Nanobody mutations against a putative gamma-glutamylcyclotransferase

The target is a putative gamma-glutamylcyclotransferase from Draconibacterium.

Target sequence: MINVFVYGSLLFPEIADGLCGQTVKSEVATLKGFARVAIKGADYPAIIPMKNSEVKGKVLLHLNEKAIGLLAFYEGNEYKIVPVEVETDSLIINAIAFVWKAGYEFLEDFDWNKAQFKSESLEFYRDEIIPATVKEYYNQ

Starting nanobody, numbered sequentially along the chain: EVKLVESGGGLVQPGGSLRLSCAASGSTSNLFLMGWYRQTPGKQRDLVADILVVGNPNYGDSVKGRFTISRDNTKNTVYLQMNSLKPEDTAVYYCYGYTRDLTAYWGQGTQVTVSS

Predicted starting complex, target first:
Amino acid sequence: MINVFVYGSLLFPEIADGLCGQTVKSEVATLKGFARVAIKGADYPAIIPMKNSEVKGKVLLHLNEKAIGLLAFYEGNEYKIVPVEVETDSLIINAIAFVWKAGYEFLEDFDWNKAQFKSESLEFYRDEIIPATVKEYYNQ
Amino acid sequence: EVKLVESGGGLVQPGGSLRLSCAASGSTSNLFLMGWYRQTPGKQRDLVADILVVGNPNYGDSVKGRFTISRDNTKNTVYLQMNSLKPEDTAVYYCYGYTRDLTAYWGQGTQVTVSS
């Protein structure tokens, strides 16, 4: 059972639950020492290490190895898994995060826009991307 | 407690190949994640490759297409096949892994030297 800090598309239950195949328990959480940035030409974000910065997101709680495999497949080769500590209202929780490992030349210098993703991308992810990803994962 | 033991490092000419192995002992279950970082003097450790217990290999950009990571869960062992080696691959290669409670374990490191 492993906790996962999420900061982009997986903030939305339509995506996280659809990908994991179950209702995923989560809490609002903060990751210190990182910044979230938009990615050039993409609708999803990255996080990178950054002193004196923080990322507000969620921690997905108690995921099994099957769910982690699906998440890693969904994230792809642009990210690496990094153990992190995240802060909830009163607790520090150990988790993993998917941290950008592709080149920084692909990143913008401004934050990702969650509201824009919700209005412009969420329906397509829910209806097309996530079902296709799950199907592809189990056919491999 | 988990102990990671690397093997397979050494000296090789550019264009050559090496295969690294890392065996985990002292665990009643497979590690959730196993892989390698490498370090050159004066620099931070860089991801080379890792692989989840369920599969899903992941590679650093500089080695993708040349290196292949695999794991044998019956032996709790991870392998790194390194082909088309370049002088810039010269480093100490550290095996690492995480247990399911996210405790990190590191091996002693094995030197890989690519020199003509």
């Amino acid at each position: 059972m492993i906790n996962v800090f999420v900061y982009g598309s997986l903030l939305f239950p339509e995506i996280a639950d659809g990908l994991c195949g179950q209702t995923v328990k989560s809490e609002v959480a903060t990751l210190k020492g990182f910044a979230r940035v938009a990615i050039k030409g993409a609708d999803y974000p990255a996080i990178i290490p950054m002193k004196n910065s923080e990322v507000k997101g969620k921690v997905l709680l108690h995921l099994n190895e099957k769910a982690i495999g699906l998440l890693a497949f969904y994230e792809g080769n642009e990210y690496k898994i990094v153990p992190v500590e995240v802060e909830t209202d009163s607790l520090i929780i150990n988790a993993i995060a998917f941290v950008w490992k592709a080149g920084y030349e692909f990143l913008e210098d401004f934050d990702w826009n969650k509201a824009q993703f919700k209005s412009e991308s969420l329906e397509f992810y829910r209806d097309e991307i996530i079902p296709a990803t799950v199907k592809e994962y189990y056919n491999q | 407690e988990v102990k990671l033991v690397e093997s397979g490092g050494g000296l090789v000419q550019p264009g050559g190949s090496l295969r690294l192995s890392c065996a985990a002992s002292g665990s009643t279950s497979n590690l959730f994640l196993m892989g390698w970082y490498r370090q050159t003097p004066g620099k931070q450790r860089d991801l080379v490759a890792d692989i989840l217990v369920v599969g899903n290999p992941n590679y650093g950009d500089s080695v993708k297409g040349r290196f292949t990571i695999s794991r044998d869960n019956t032996k709790n062992t991870v392998y790194l096949q390194m082909n088309s080696l370049k002088p810039e691959d010269t480093a100490v290669y550290y095996c690492y892994g995480y247990t399911r409670d996210l405790t990190a374990y590191w091996g002693q490191g094995t030197q890989v030297t690519v020199s003509s």

All structures and binding effects described here are computed predictions, and none has been measured.

1. The binder's Phe32, in CDR1, rests against target Ile2. How does Phe32Asn compare with the starting design?

Result: Predicted binding is greatly reduced, and the mutant has no reliable pose. A small polar amide is probably a poor partner for isoleucine. The starting design remains the incumbent, the best so far.

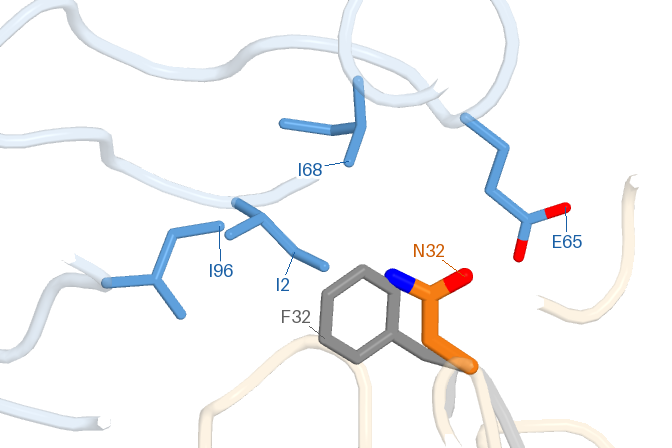
Phe32Asn overlaid on the earlier pose near target Ile2, Ile68 and Ile96, with the old side chain gray, the new one orange and target residues blue. Only one of the repeated predictions is pictured each time, with dashes for its possible hydrogen bonds; some don't hold up in repeat predictions, and the text doesn't count them.

2. In the binder's CDR3, Tyr98 lies against target Pro83. What does Tyr98Lys do?

Result: The mutant ranks far lower, with no convincing placement. Proline offers a nonpolar surface that probably cannot compensate for burying a charge.

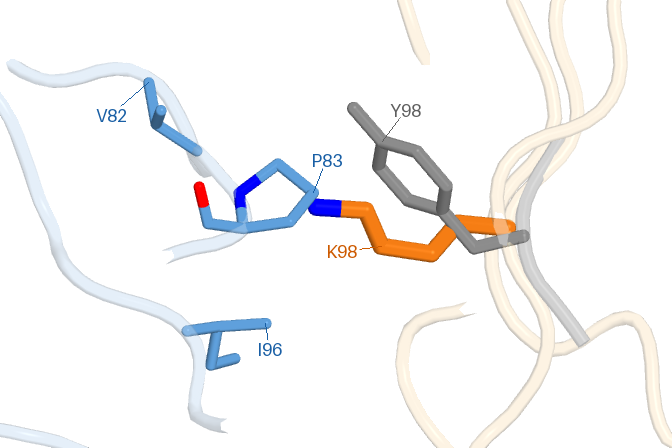
Tyr98Lys overlaid on the earlier pose near target Val82, Pro83 and Ile96.

3. What happens when the binder's ring beside target Ile2 becomes a flexible nonpolar chain, in Phe32Met?

Result: This mutant is expected to be a much weaker binder, and its pose is uncertain. Hydrophobicity alone seems insufficient here, so shape may matter too.

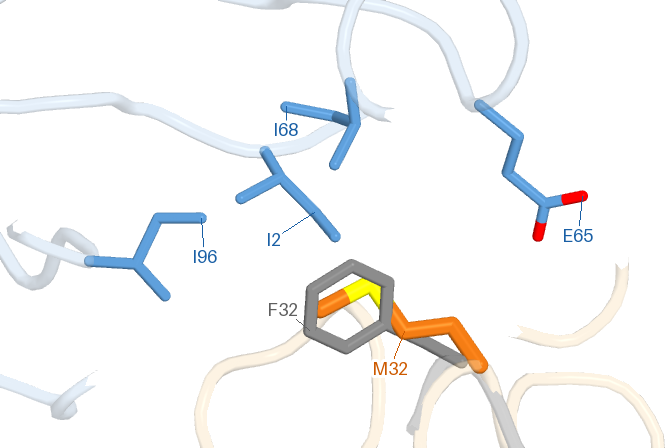
Phe32Met overlaid on the earlier pose near target Ile2, Ile68 and Ile96.

4. The binder's Leu102, in CDR3, covers the target strand at Asn94, Ala95 and Ile96. How does Leu102Ala fare?

Result: It is far inferior by the score and lacks a dependable pose. A methyl group is probably too small to cover this stretch.

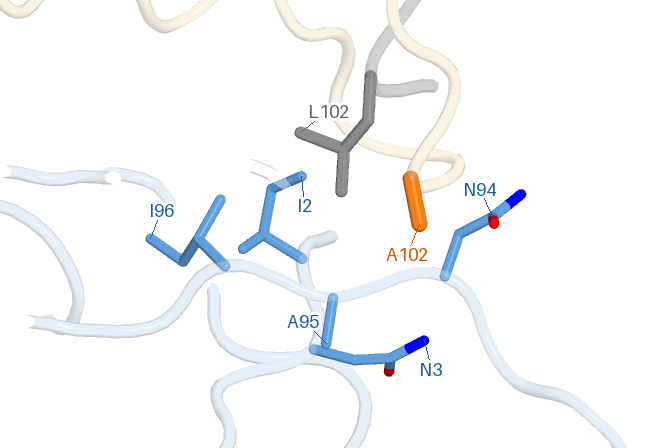
Leu102Ala near target Ile2, Asn94, Ala95 and Ile96.

5. Asp101, in the binder's CDR3, makes no lasting contact with the target. What is the effect of Asp101Ala?

Result: Predicted binding is improved, and the mutant becomes the incumbent. Ala101 has no stable partner either, but the binder's Phe32 now reaches target Ile96. The effect may be indirect, through loop shape or charge.

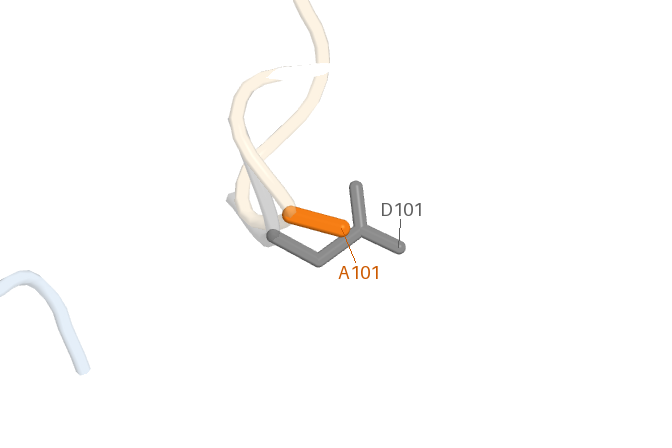
Asp101Ala, with no target residue close enough to draw.

6. The binder's Arg100, in CDR3, forms a salt bridge with target Glu65. Where does Arg100Ser rank?

Result: It ranks higher and is carried forward. Ser100 only grazes target Met1 and Ile2, and the binder's framework Leu47 loses contact with target Lys80. The contacts do not explain the gain, though an exposed salt bridge may barely repay the cost of immobilizing arginine.

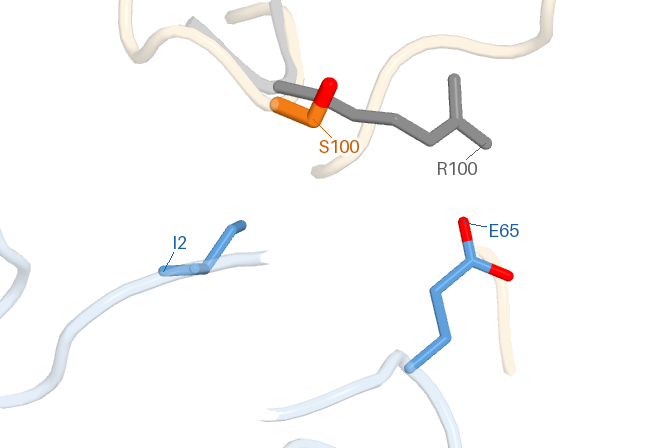
Arg100Ser near target Ile2 and Glu65.

7. In the incumbent, Phe32 touches target Ile2, Ile68 and Ile96. What follows from Phe32Leu?

Result: Predicted binding is sharply reduced, and no trustworthy pose emerges. With the present neighbors, leucine may fill the space among these isoleucines less well than the ring.

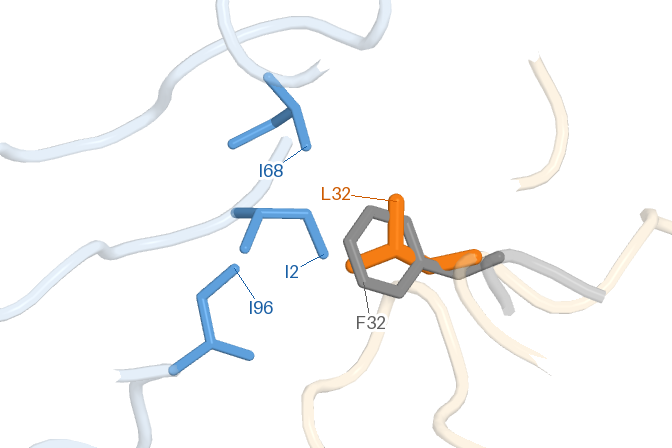
Phe32Leu near target Ile2, Ile68 and Ile96.

8. How does Phe32Met fare against those same target isoleucines, now that the binder carries Ser100 and Ala101?

Result: It again ranks far lower, without a settled pose. The CDR3 mutations do not rescue methionine, whose flexible chain may fit this patch poorly.

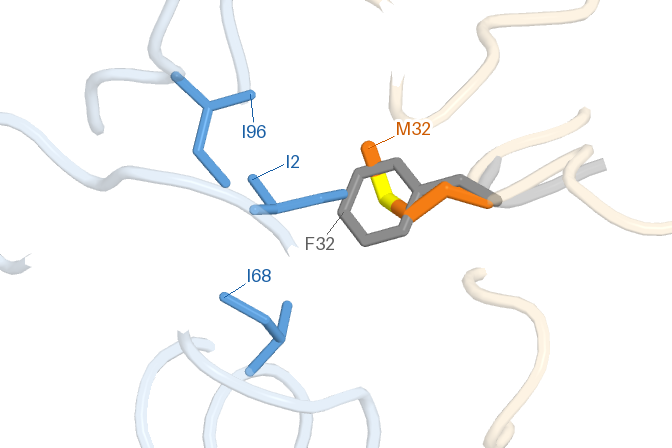
Phe32Met overlaid on the earlier pose near target Ile2, Ile68 and Ile96.

9. The binder's Phe32 meets the target isoleucines, Tyr98 meets target Pro83, and Leu102 spans target Asn94 to Ile96. What does Phe32Arg + Tyr98Arg + Leu102Pro do?

Result: The mutant is far inferior by the score and cannot be placed reliably. Charges on nonpolar surfaces and a proline constraining CDR3 are all plausible causes, which this combination cannot separate.

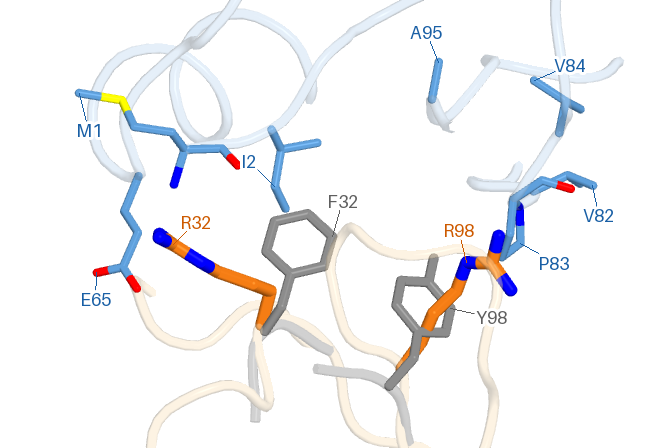
Phe32Arg and Tyr98Arg overlaid on the earlier pose near target Ile2, Glu65, Pro83 and Ala95.

10. The binder's Tyr98 still rests on target Pro83. How does Tyr98Leu compare?

Result: It is expected to be a stronger binder and takes over as incumbent. Leu98 keeps the Pro83 contact, and the binder's Leu47 regains target Lys80. Together with the lysine mutant, this suggests that the site favors a nonpolar side chain but needs no aromatic ring.

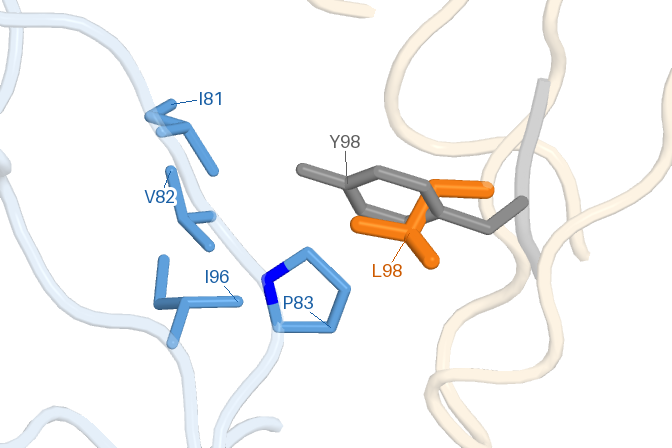
Tyr98Leu near target Ile81, Val82, Pro83 and Ile96.

11. The binder's Asn56, in CDR2, hydrogen-bonds to the backbone of target Gly69. Its Phe32 touches the target isoleucines, and its Leu102 touches target Ile2 and Asn94 to Ile96. What comes of Phe32Leu + Asn56Val + Leu102Val?

Result: Predicted binding is improved, and all three mutations enter the incumbent. Val56 trades the hydrogen bond for nonpolar contact with target Gly69, Ala72 and Tyr137. Val102 keeps the target strand and exchanges Ile2 for Pro83, while Leu32 keeps target Ile2 and Ile68 but loses Ile96. The binder's Leu47 leaves target Lys80 again. No single mutation can take the credit. Since Phe32Leu alone ranked far lower, its effect apparently depends on the other residues present.

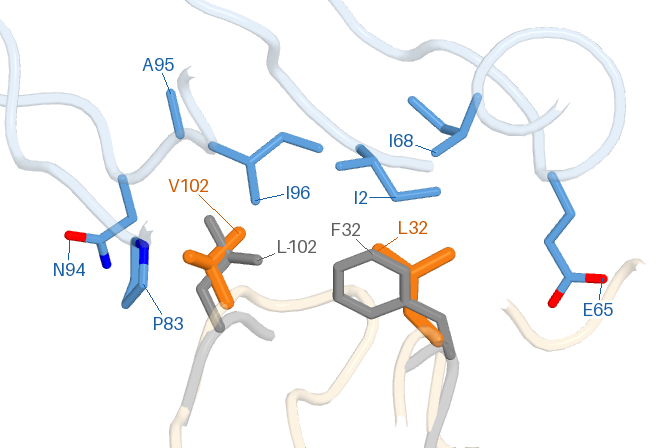
Leu102Val and Phe32Leu near target Ile2, Ile68, Pro83 and Ile96.

12. The binder's Leu32 contacts target Ile2 and Ile68, its CDR2 Leu52 contacts target Ile68 and Ile81, and its Val102 contacts target Pro83 and Asn94 to Ile96. How does Leu32Thr + Leu52Tyr + Val102Lys rank?

Result: It ranks far lower, and its placement is unresolved. Each mutation adds polarity to a largely hydrophobic contact, and tyrosine adds bulk, so any of them could be responsible.

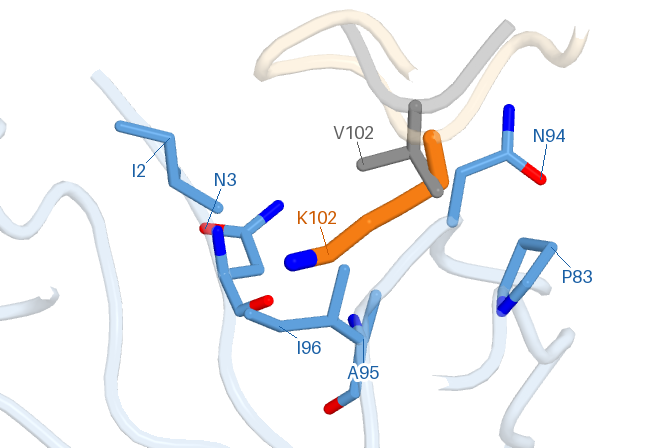
Val102Lys overlaid on the earlier pose near target Pro83, Asn94, Ala95 and Ile96.

13. In the binder's CDR2, Asn58 hydrogen-bonds to the backbone of target Tyr79, and the backbone of Tyr59 bonds to target Asn77 and Lys101. Its Leu32 sits against target Ile2 and Ile68. What is the effect of Leu32Phe + Asn58Asp + Tyr59His?

Result: The mutant is expected to be a weaker binder, so the incumbent stays. Phe32 recovers target Ile96, and Asp58 forms a salt bridge with target Lys101 in place of the Tyr79 bond. His59 keeps the bond to target Lys101 but loses Asn77, and the binder's Leu52 loses target Ile81. The new contacts may not repay the lost ones, although no mutation is isolated.

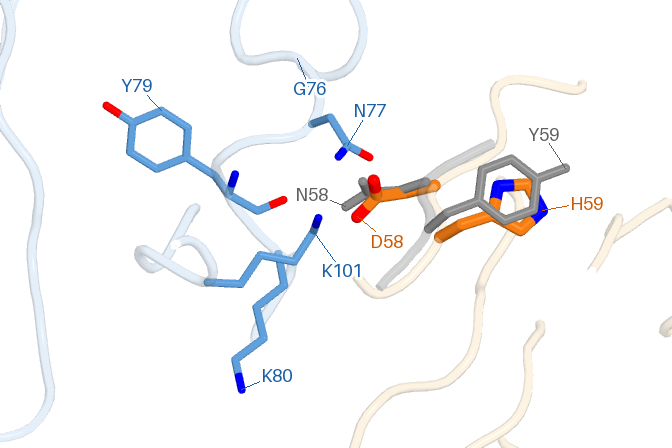
Asn58Asp and Tyr59His near target Asn77, Tyr79 and Lys101.

14. The binder's CDR1 Leu33 touches target Ile81, its Asn58 bonds to target Tyr79, and its Ser100 now lies against target Ile2. What does Leu33Trp + Asn58Ala + Ser100Glu do?

Result: Predicted binding is greatly reduced, with no credible pose. Tryptophan may crowd target Ile81, alanine cannot make the side-chain hydrogen bond, and glutamate may repel target Glu65. Their individual shares are unknown.

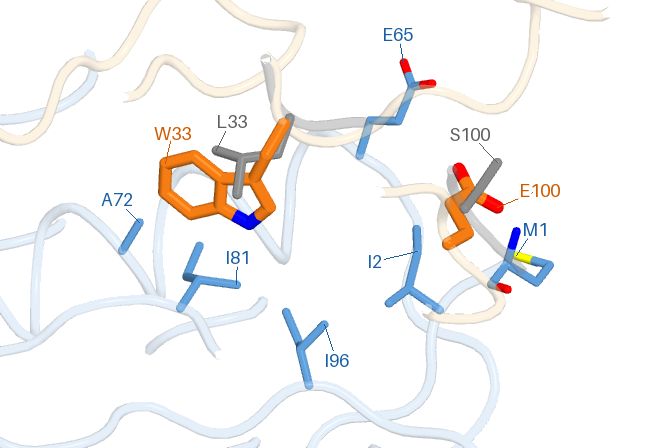
Leu33Trp and Ser100Glu overlaid on the earlier pose near target Ile2, Glu65 and Ile81.

15. The binder's Val54, in CDR2, rests on target Glu65, while its Asn58 and Tyr59 bond to target Tyr79, Asn77 and Lys101. How does Val54Leu + Asn58Gly + Tyr59Leu fare?

Result: It is inferior by the score and is not kept. Leu54 extends to target Lys66, and Leu59 preserves the backbone bonds. Gly58 loses the Tyr79 bond and only brushes target Asn77, and the binder's framework Asp61 loses its salt bridge with target Lys101. These losses plausibly outweigh the added contact.

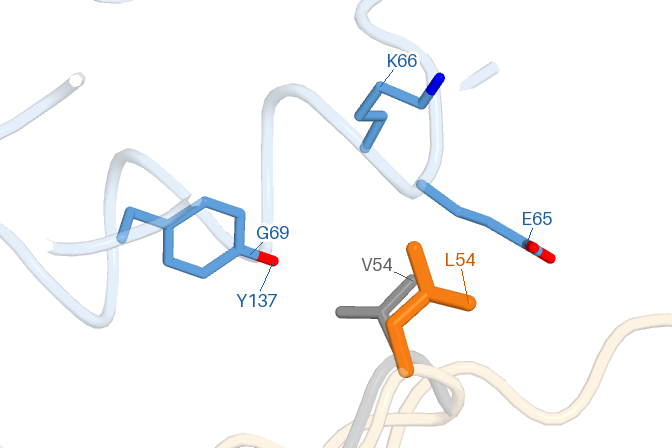
Val54Leu near target Glu65, Lys66, Gly69 and Tyr137.

The best design overall is mutant 11, which carries Phe32Leu + Asn56Val + Tyr98Leu + Arg100Ser + Asp101Ala + Leu102Val. It ranks far higher than the start, and its interface is predicted with confidence.

Final sequence: EVKLVESGGGLVQPGGSLRLSCAASGSTSNLLLMGWYRQTPGKQRDLVADILVVGVPNYGDSVKGRFTISRDNTKNTVYLQMNSLKPEDTAVYYCYGLTSAVTAYWGQGTQVTVSS

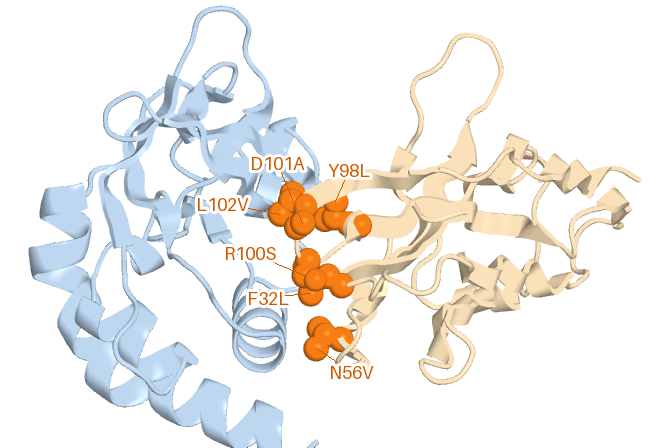
The final complex, with the target pale blue, the binder pale orange and side chains that differ from the start as orange spheres.

The predictions favor a well-fitted hydrophobic face on the binder. Leu32, Leu33 and Leu52 cover target Ile2, Ile68 and Ile81. Leu98 covers target Pro83, and Val102 covers the strand from target Asn94 to Ile96. Val56 meets target Gly69, Ala72 and Tyr137, while Val53 and Val54 rest on target Glu65. Position 32 is sensitive to context, with leucine favored only as part of a combination. Small uncharged residues are preferred at binder positions 100 and 101, even at the cost of a salt bridge.

At the polar edge, the predictions favor keeping the binder's Asn58 bond to target Tyr79, its position 59 backbone bonds to target Asn77 and Lys101, and its Asp61 salt bridge with target Lys101. Every mutant replacing Asn58 ranks lower, though each also carries other mutations. The predictions argue against asparagine or methionine at binder position 32, alanine at 102, and charged side chains on the hydrophobic face.